# Designing an antibody against KefG

The target is KefG, a bacterial ancillary protein of the glutathione-regulated potassium-efflux system.

Target sequence: MSFVLVVFVHPAVRRSRLNRSLRDAVRDLEGVRVHDLYETYPDFFIDVAAEQAVLREAGALVVQHPIYWYSCPALLKEWFDLVWQQGFAFGPGERALAGKPWVSAVSTGSQPGAYHPEGLHRFTLEEILRPFEATARLCGMTWQDPFVTHDAVGVSAEVVREIGQAYRRRLEALRDALKGP

The site combines a loop bearing histidine and glutamate with a neighbouring strand and acidic helical surfaces. The binder is an antibody Fv with heavy (HC) and light (LC) chains.

Starting design: VH: DVQLQESGPSLVKPSQTLSLTCSVTGDSSIYDGWSWIRKFPGNRLEYMGFVGYDGRTYYNPSLKSRISITRDTSKNQYYLDLNSVTTEDTATYYCANLARPYWGQGTLVTVSA VL: DIVLTQSPATLSVTPGNSVSLSCRASQSVSQYLHWYQQKSHESPRLLIKYAFQRVSGIPSRFSGSGSGTDFTLSINSVETEDFGMYFCQQDKELPLTFGGGTKLEIK

Predicted structure:
Amino acid sequence: MSFVLVVFVHPAVRRSRLNRSLRDAVRDLEGVRVHDLYETYPDFFIDVAAEQAVLREAGALVVQHPIYWYSCPALLKEWFDLVWQQGFAFGPGERALAGKPWVSAVSTGSQPGAYHPEGLHRFTLEEILRPFEATARLCGMTWQDPFVTHDAVGVSAEVVREIGQAYRRRLEALRDALKGP
Amino acid sequence: DVQLQESGPSLVKPSQTLSLTCSVTGDSSIYDGWSWIRKFPGNRLEYMGFVGYDGRTYYNPSLKSRISITRDTSKNQYYLDLNSVTTEDTATYYCANLARPYWGQGTLVTVSA
Amino acid sequence: DIVLTQSPATLSVTPGNSVSLSCRASQSVSQYLHWYQQKSHESPRLLIKYAFQRVSGIPSRFSGSGSGTDFTLSINSVETEDFGMYFCQQDKELPLTFGGGTKLEIK
């Protein structure tokens, strides 16, 4: 049975109410499986075969992480470097991820408005995600509009719950699309 | 909190330069950019352009040959100059930070002979 | 320029009823779409940011939905204080643009 795989990547999950709430909002969804990278591999010793097996079974990929240095936490990069091998993910061979949707679910900490055309960083978070889009396209995946949360630290508990509900609806739609018309 | 206040003339003659000042008080930062927006009679809003703390500017192409936005960071003031105005430039002018956001109260400028 | 088209131009409603306001973008703005309220002689007030995120202090009867090109602002059980103009605004790219507005008025 095909499912939506959420690769959850947060090295300090206790310090992120938003990311924890987003994970929890979708954890009990039928057809959604949450895979916590830092919980599974705190020593960075990744079981490549196991990761490739779960990626083969998944029908869609959601990559959930905070933005660190205009990018991602280190373990996500290690996971890509080790798991997404030629012959498995790209190049001649299986191309096990081809045709599968990719949704990036990302957040920023403080500094409201900084990732804005008029802000200090000048670029939207979607523009910052272009290396991930390029990865998805190289592997034949279907890049979807990212789920983006700005200023994750500054939002109220009420807003956090509403963002969690929107995330849940987004993943339900993604799951339902796997069933086809 | 941040507060913005527009100041300048309320009446400008055609062909003159419209000059407005935005005074910013409160907790602003190097992350902020400051924009000018105008609302025409009939409630149409037009983004005019911005200036950042670092001096980066952008001007709406519809205005680019007529508009200049400058700053004096020591006074925390931001200036709009719109050259060669016509009666079509009659509007309420706002300064704003559109990323936070914060808006000034607006100032009506009438262009007439 | 990204054109934002709001409909209807005017929406008449009896207090207590619910309404939906539409904003359509000429090209995708992803979730970079925001909703403002503006009452006579006041500055615009942000209600919803990033399509669906209610701003702190805004009543829960306001909600937003949509992404890409089609967006909706919903007001459940309209109160007399809600009458005024509503604008959508995109900040996906420069120049930043606003919709033409929807006037919410008492029926």
């Amino acid at each position: 049975m095909s499912f939506v795989l959420v690769v959850f990547v947060h090295p300090a999950v206790r310090r992120s109410r938003l990311n924890r709430s987003l994970r929890d909002a979708v954890r009990d969804l039928e057809g959604v499986r949450v895979h916590d990278l830092y919980e599974t591999y705190p020593d960075f010793f990744i079981d490549v075969a196991a990761e490739q097996a779960v990626l083969r079974e998944a029908g869609a990929l959601v990559v959930q992480h905070p933005i660190y240095w205009y990018s991602c936490p280190a373990l996500l990069k290690e996971w890509f470097d080790l798991v997404w091998q030629q012959g498995f993910a790209f190049g001649p061979g299986e191309r096990a991820l081809a045709g599968k949707p990719w949704v990036s679910a990302v957040s920023t900490g403080s500094q409201p408005g900084a990732y804005h055309p008029e802000g200090l960083h000048r670029f939207t978070l979607e523009e910052i995600l272009r290396p991930f889009e390029a990865t998805a396209r190289l592997c034949g995946m279907t890049w979807q509009d990212p789920f983006v949360t700005h200023d994750a630290v500054g939002v109220s508990a009420e807003v956090v719950r509403e963002i969690g509900q929107a995330y849940r609806r987004r993943l339900e739609a993604l799951r339902d699309a796997l069933k086809g018309p | 909190d941040v507060q913005l206040q527009e100041s300048g003339p309320s009446l400008v003659k055609p062909s003159q330069t419209l000059s407005l000042t935005c005074s910013v008080t409160g907790d602003s930062s190097i992350y902020d950019g400051w924009s000018w927006i105008r609302k025409f009679p009939g409630n149409r809003l037009e983004y005019m352009g911005f200036v950042g703390y670092d001096g980066r500017t952008y001007y709406n192409p519809s205005l680019k040959s007529r508009i200049s936005i400058t700053r004096d960071t020591s006074k925390n003031q931001y200036y709009l100059d719109l050259n060669s105005v016509t009666t079509e430039d009659t509007a309420t002018y706002y300064c704003a930070n559109l990323a936070r956001p914060y808006w000034g109260q607006g100032t009506l400028v009438t262009v007439s002979a | 320029d990204i054109v934002l088209t709001q409909s209807p131009a005017t929406l008449s409603v009896t207090p207590g009823n619910s309404v939906s306001l539409s904003c359509r973008a000429s090209q995708s703005v992803s979730q970079y779409l925001h909703w403002y309220q503006q009452k006579s002689h006041e500055s615009p007030r942000l209600l919803i940011k990033y399509a669906f995120q209610r701003v702190s202090g805004i009543p829960s009867r306001f909600s937003g939905s949509g992404s890409g090109t089609d967006f909706t602002l919903s007001i459940n059980s309209v109160e007399t204080e809600d009458f005024g103009m509503y604008f959508c605004q995109q900040d996906k790219e420069l120049p930043l643009t606003f919709g033409g507005g929807t006037k919410l008025e008492i029926k």

Numbering is sequential along each chain, and residues without an HC or LC label belong to KefG. All structures and binding effects here are computed, not measured. Each round mutates the best design so far, called the reference.

## Round 1

Q: HC L98 grazes H116 and E118, while HC A99 rests against G113 and H116. What would you expect HC L to F at position 98 and A to D at position 99 to do to binding?

A: Probably weaken it, so the reference stays. No reliable pose emerges to explain why, though aspartate may be costly to bury where alanine sat.

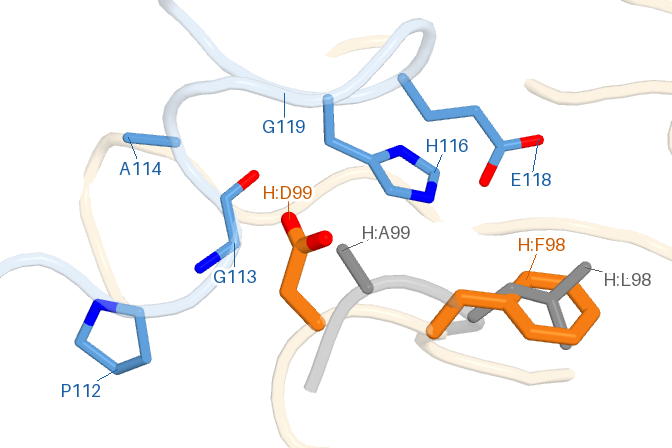
HC L98F and A99D overlaid on the earlier pose near G113, H116 and E118, with old side chains gray, new ones orange and target residues blue. Dashes in these pictures mark polar contacts in a single prediction; the discussion ignores those that don't recur across predictions.

## Round 2

Q: LC D91 hydrogen-bonds to H116, and LC K92 forms a salt bridge with E126. What is the predicted consequence of LC D to L at position 91 and K to R at position 92?

A: Improvement. Both mutations carry forward. LC L91 packs against H116, LC R92 only brushes P117 and T124, and LC Y32 gains packing with H116 and a hydrogen bond to E126. Removing an acid near an acidic target surface may help.

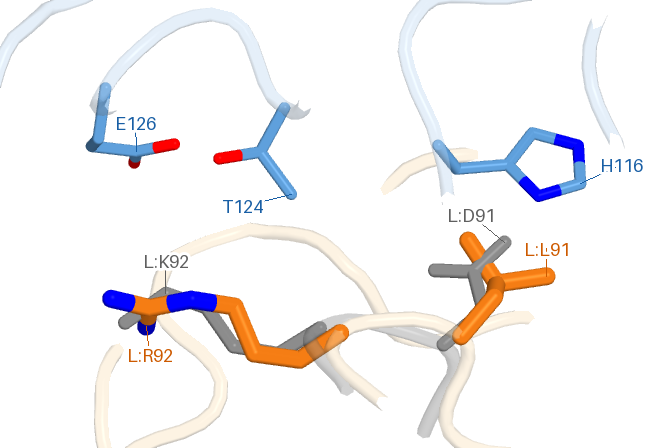
LC D91L and K92R with H116, T124 and E126.

## Round 3

Q: LC L91 lies against H116, and LC L96 against E118. Does LC L to Y at both positions 91 and 96 improve or worsen predicted binding?

A: It improves it greatly, and this becomes the reference. Both tyrosines pack against E118 and hydrogen-bond to it, replacing HC S35 and HC Y47 as its partners. The LC Y91 backbone also bonds to H116. Tyrosine probably suits this spot because its ring covers the glutamate while its hydroxyl satisfies the carboxylate.

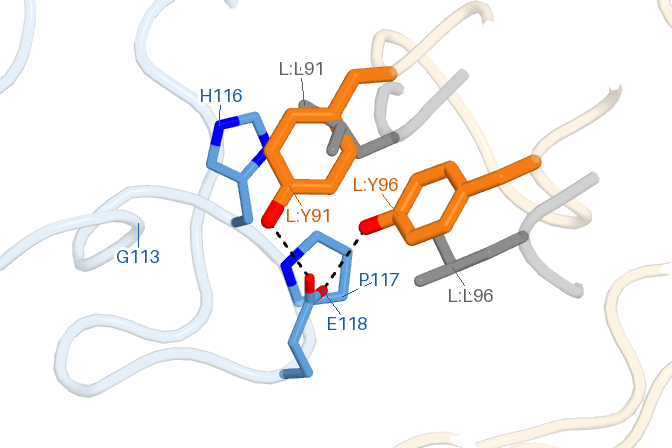
LC L91Y and L96Y with H116, P117 and E118.

## Round 4

Q: HC R100 touches P112, and LC Y91 holds H116 and E118. What would you expect from HC R to K at position 100 with LC Y to R at position 91?

A: Probably weaker binding. HC K100 has no lasting contact, while LC R91 touches H116 and forms a salt bridge with E118. Charge pairing may not replace the ring's fit, although losing P112 could also matter.

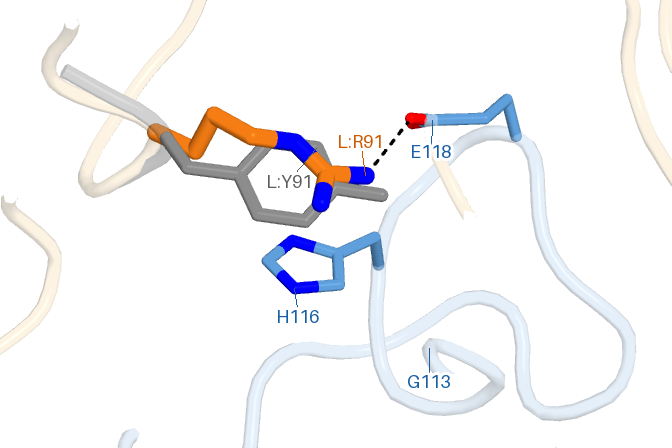
LC Y91R with G113, H116 and E118.

## Round 5

Q: LC S28 skims D145, and LC R54 forms salt bridges with E158 and E162. Which word describes the predicted effect of LC S to A at position 28 and R to G at position 54?

A: Decline, and a large one. Neither new residue keeps a steady contact, the binder shifts, and LC Q31 releases V148. Losing the charge pairing with the acidic helix is the likelier cause.

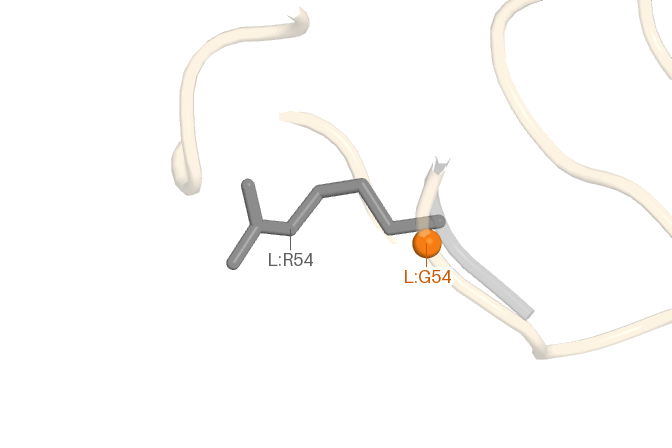
LC R54G, with the old binder overlaid on the new pose and no target residue near enough to draw.

## Round 6

Q: LC L94 touches P117, and LC Y96 bonds to E118. Do LC L to M at position 94 and Y to V at position 96 improve or worsen modelled binding?

A: They worsen it greatly. LC M94 reaches H116 and P117, but LC V96 hardly meets the loop. The pose shifts and E118 returns to HC S35 and HC Y47, probably because valine lacks tyrosine's reach and hydroxyl.

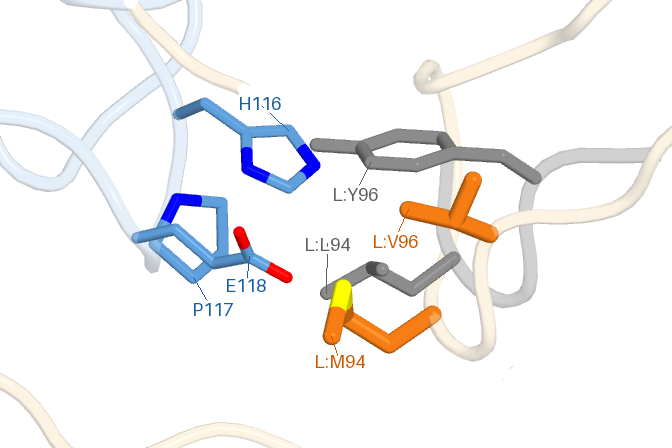
LC L94M and Y96V with H116, P117 and E118.

## Round 7

Q: LC Y50 bonds to H116 and touches H150, while LC R92 pairs with E126 in the current reference. What would you expect from LC Y to F at position 50 and R to M at position 92?

A: Probably weaker binding. LC F50 keeps H150 but cannot hydrogen-bond to H116, and LC M92 only grazes E126. Either lost polar interaction could be responsible.

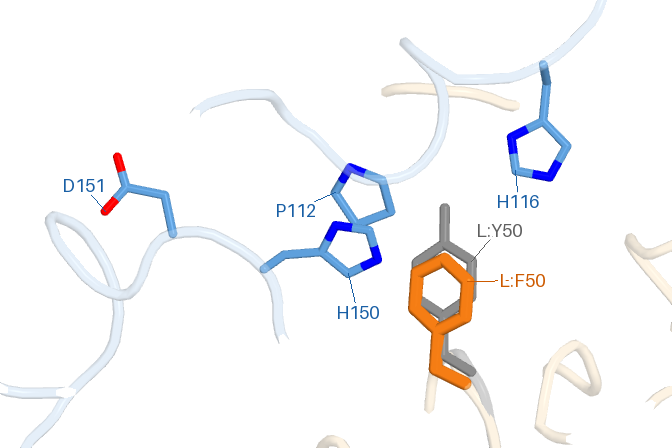
LC Y50F with H116, H150 and D151.

## Round 8

Q: HC F50 covers P117 and E118, and HC Y53 leans on L120. What is predicted for HC F to N at position 50 and Y to I at position 53?

A: Decline, a steep one. The binder cannot be placed reliably, so its new contacts are unknown. The smaller side chains may leave the target loop unsupported.

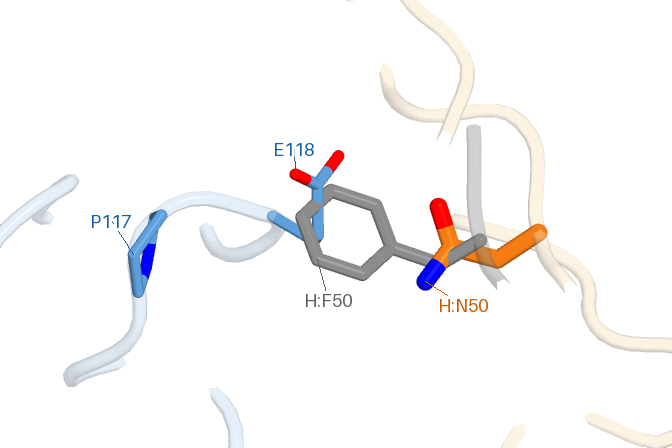
HC F50N with P117 and E118.

## Round 9

Q: Starting from those same contacts with P117, E118 and L120, do HC F to Y at position 50 and Y to G at position 53 improve or worsen predicted binding?

A: They worsen it sharply, again without a dependable pose. Keeping a ring at HC position 50 is not enough here. The added hydroxyl or the missing HC Y53 ring could be at fault.

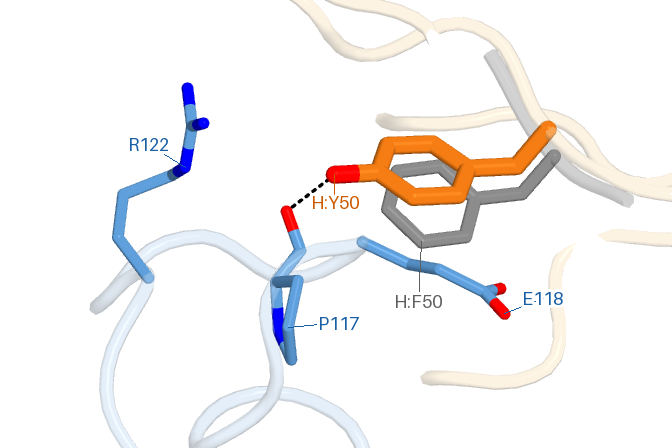
HC F50Y with P117, E118 and R122.

## Round 10

Q: LC Y91 engages H116 and E118, and LC R92 pairs with E126. What would you expect from LC Y to G at position 91 and R to I at position 92?

A: Probably much weaker binding. No trustworthy pose results, but glycine has no ring and isoleucine no charge, so both the loop packing and the salt bridge are presumably lost.

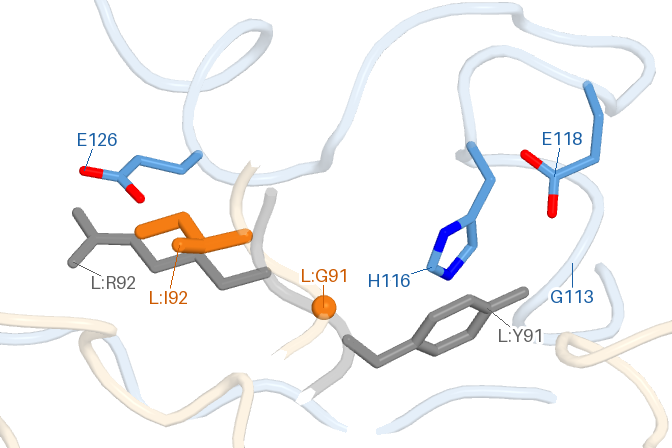
LC Y91G and R92I with H116, E118 and E126.

## Round 11

Q: HC G52 just reaches E118, to which LC Y96 bonds. Which word sums up the predicted effect of HC G to F at position 52 and LC Y to L at position 96?

A: Decline, by a wide margin. In a shifted pose, HC F52 meets R122 and LC L96 only skims the loop. As in round 6, losing the tyrosine is a plausible cause, though the added HC bulk may contribute.

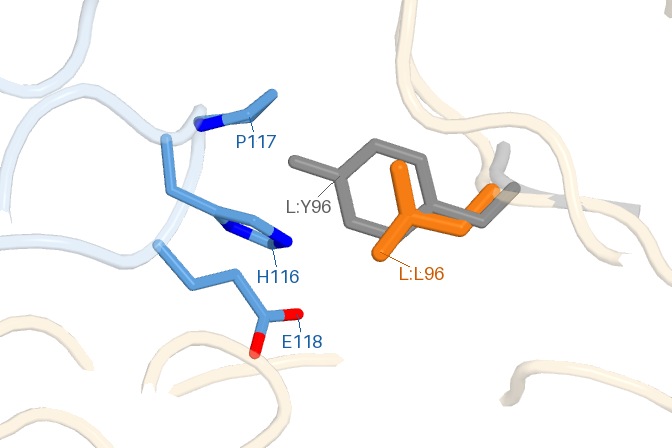
LC Y96L near H116, P117 and E118, with the old binder overlaid on the new pose.

## Round 12

Q: HC F50 touches P117 and E118, while HC R56 bonds to the P117 and G119 backbones beside the like-charged R122. Do HC F to W at position 50 and R to F at position 56 improve or worsen predicted binding?

A: They worsen it greatly, leaving the pose uncertain. Tryptophan may crowd the loop, and phenylalanine cannot supply arginine's hydrogen bonds.

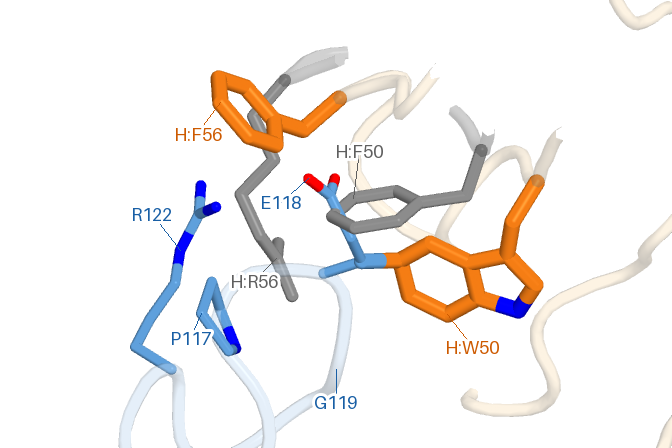
HC F50W and R56F with P117, E118, G119 and R122.

## Round 13

Q: HC R100 touches P112, while LC Y50 bonds to H116 and lies against H150. What would you expect from HC R to L at position 100 and LC Y to T at position 50?

A: Probably far weaker binding. HC L100 merely brushes Q111, and LC T50 keeps only H150. LC Y32 also loses its H116 packing and H150 bond, suggesting a looser fit around the histidines.

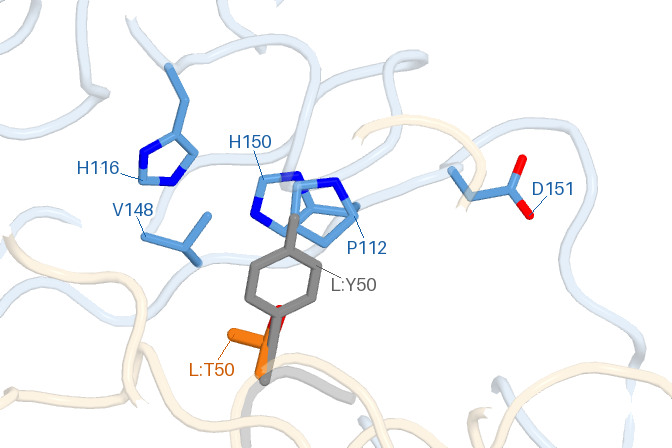
LC Y50T with P112, H116 and H150.

## Round 14

Q: HC S29 grazes Q111, and LC R54 pairs with E158 and E162. What is predicted for HC S to Y at position 29 and LC R to Y at position 54?

A: Decline, a severe one. HC Y29 packs against Q111, and LC Y54 against V159 and E162. Together with round 5, this suggests that the acidic helix favors a positive partner over extra packing.

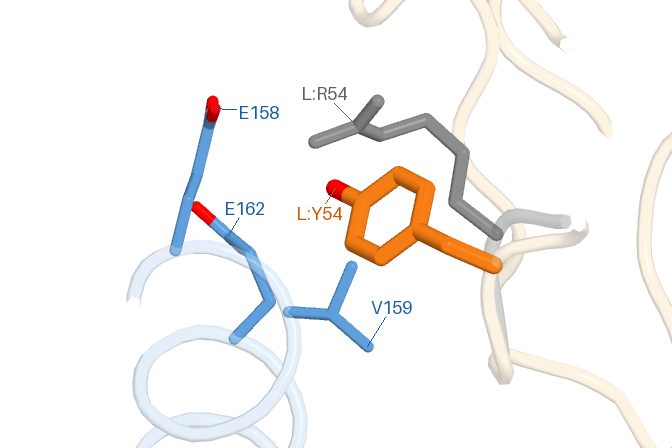
LC R54Y with E158, V159 and E162.

## Round 15

Q: HC P101 has no lasting target contact, and LC S30 touches D145. Do HC P to G at position 101 and LC S to N at position 30 improve or worsen predicted binding?

A: They improve it, and both enter the reference. LC N30 keeps D145 and hydrogen-bonds to the P146 backbone, while LC Y32 gains V148. Asparagine's longer reach may explain this, though HC G101, still out of contact, could help through loop flexibility.

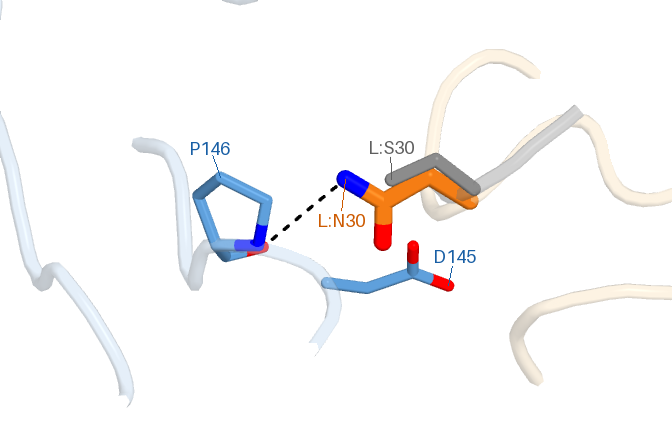
LC S30N with D145 and P146.

## Round 16

Q: HC R56 bonds to the P117 and G119 backbones beside R122, while LC Q31 touches F147 and bonds to the V148 backbone. What would you expect from HC R to Q at position 56 and LC Q to R at position 31?

A: Probably much weaker binding. HC Q56 hydrogen-bonds to R122, and LC R31 finds no steady partner. The lost backbone bonds seem to outweigh any relief from charge repulsion.

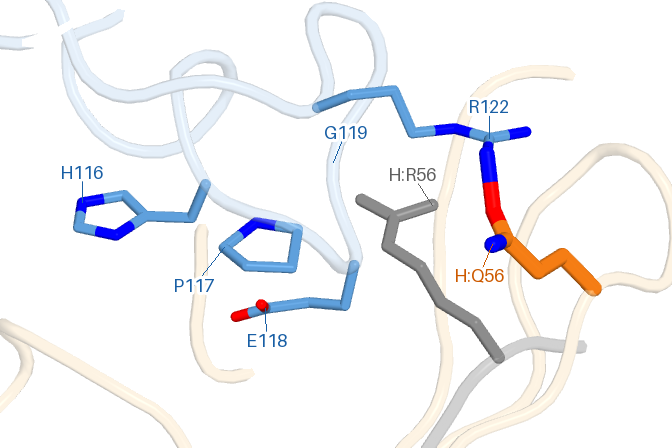
HC R56Q with P117, G119 and R122.

## What KefG wants from a binder

The best design is that of round 15, which also carries the mutations of rounds 2 and 3. It is predicted to bind far better than the start, with a confidently modelled interface.

Final design: VH: DVQLQESGPSLVKPSQTLSLTCSVTGDSSIYDGWSWIRKFPGNRLEYMGFVGYDGRTYYNPSLKSRISITRDTSKNQYYLDLNSVTTEDTATYYCANLARGYWGQGTLVTVSA VL: DIVLTQSPATLSVTPGNSVSLSCRASQSVNQYLHWYQQKSHESPRLLIKYAFQRVSGIPSRFSGSGSGTDFTLSINSVETEDFGMYFCQQYRELPYTFGGGTKLEIK

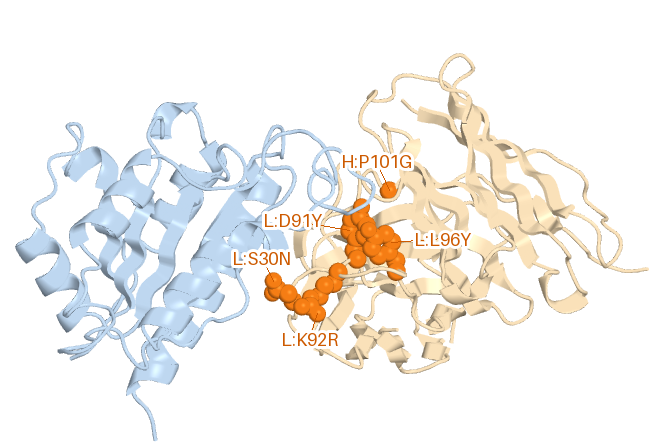
The final complex, with KefG pale blue, the binder pale orange and side chains that differ from the start as orange spheres.

Because the mutations come in pairs, each position's role is an inference. The predictions favor tyrosines at LC positions 91 and 96, whose rings and hydroxyls engage E118. HC F50, HC Y53 and HC R56 support the same loop through aromatic packing and bonds to its backbone, while LC Y32 and LC Y50 hold H116 and H150.

Farther out, they favor positive charge at LC R54, facing E158 and E162, and at LC R92, facing E126. The neutral amides LC N30 and LC Q31 suit the backbone of P146 and V148.

The predictions argue against swapping the loop-binding aromatics for small or aliphatic side chains, enlarging HC F50, or trading salt bridges and backbone hydrogen bonds for hydrophobic bulk.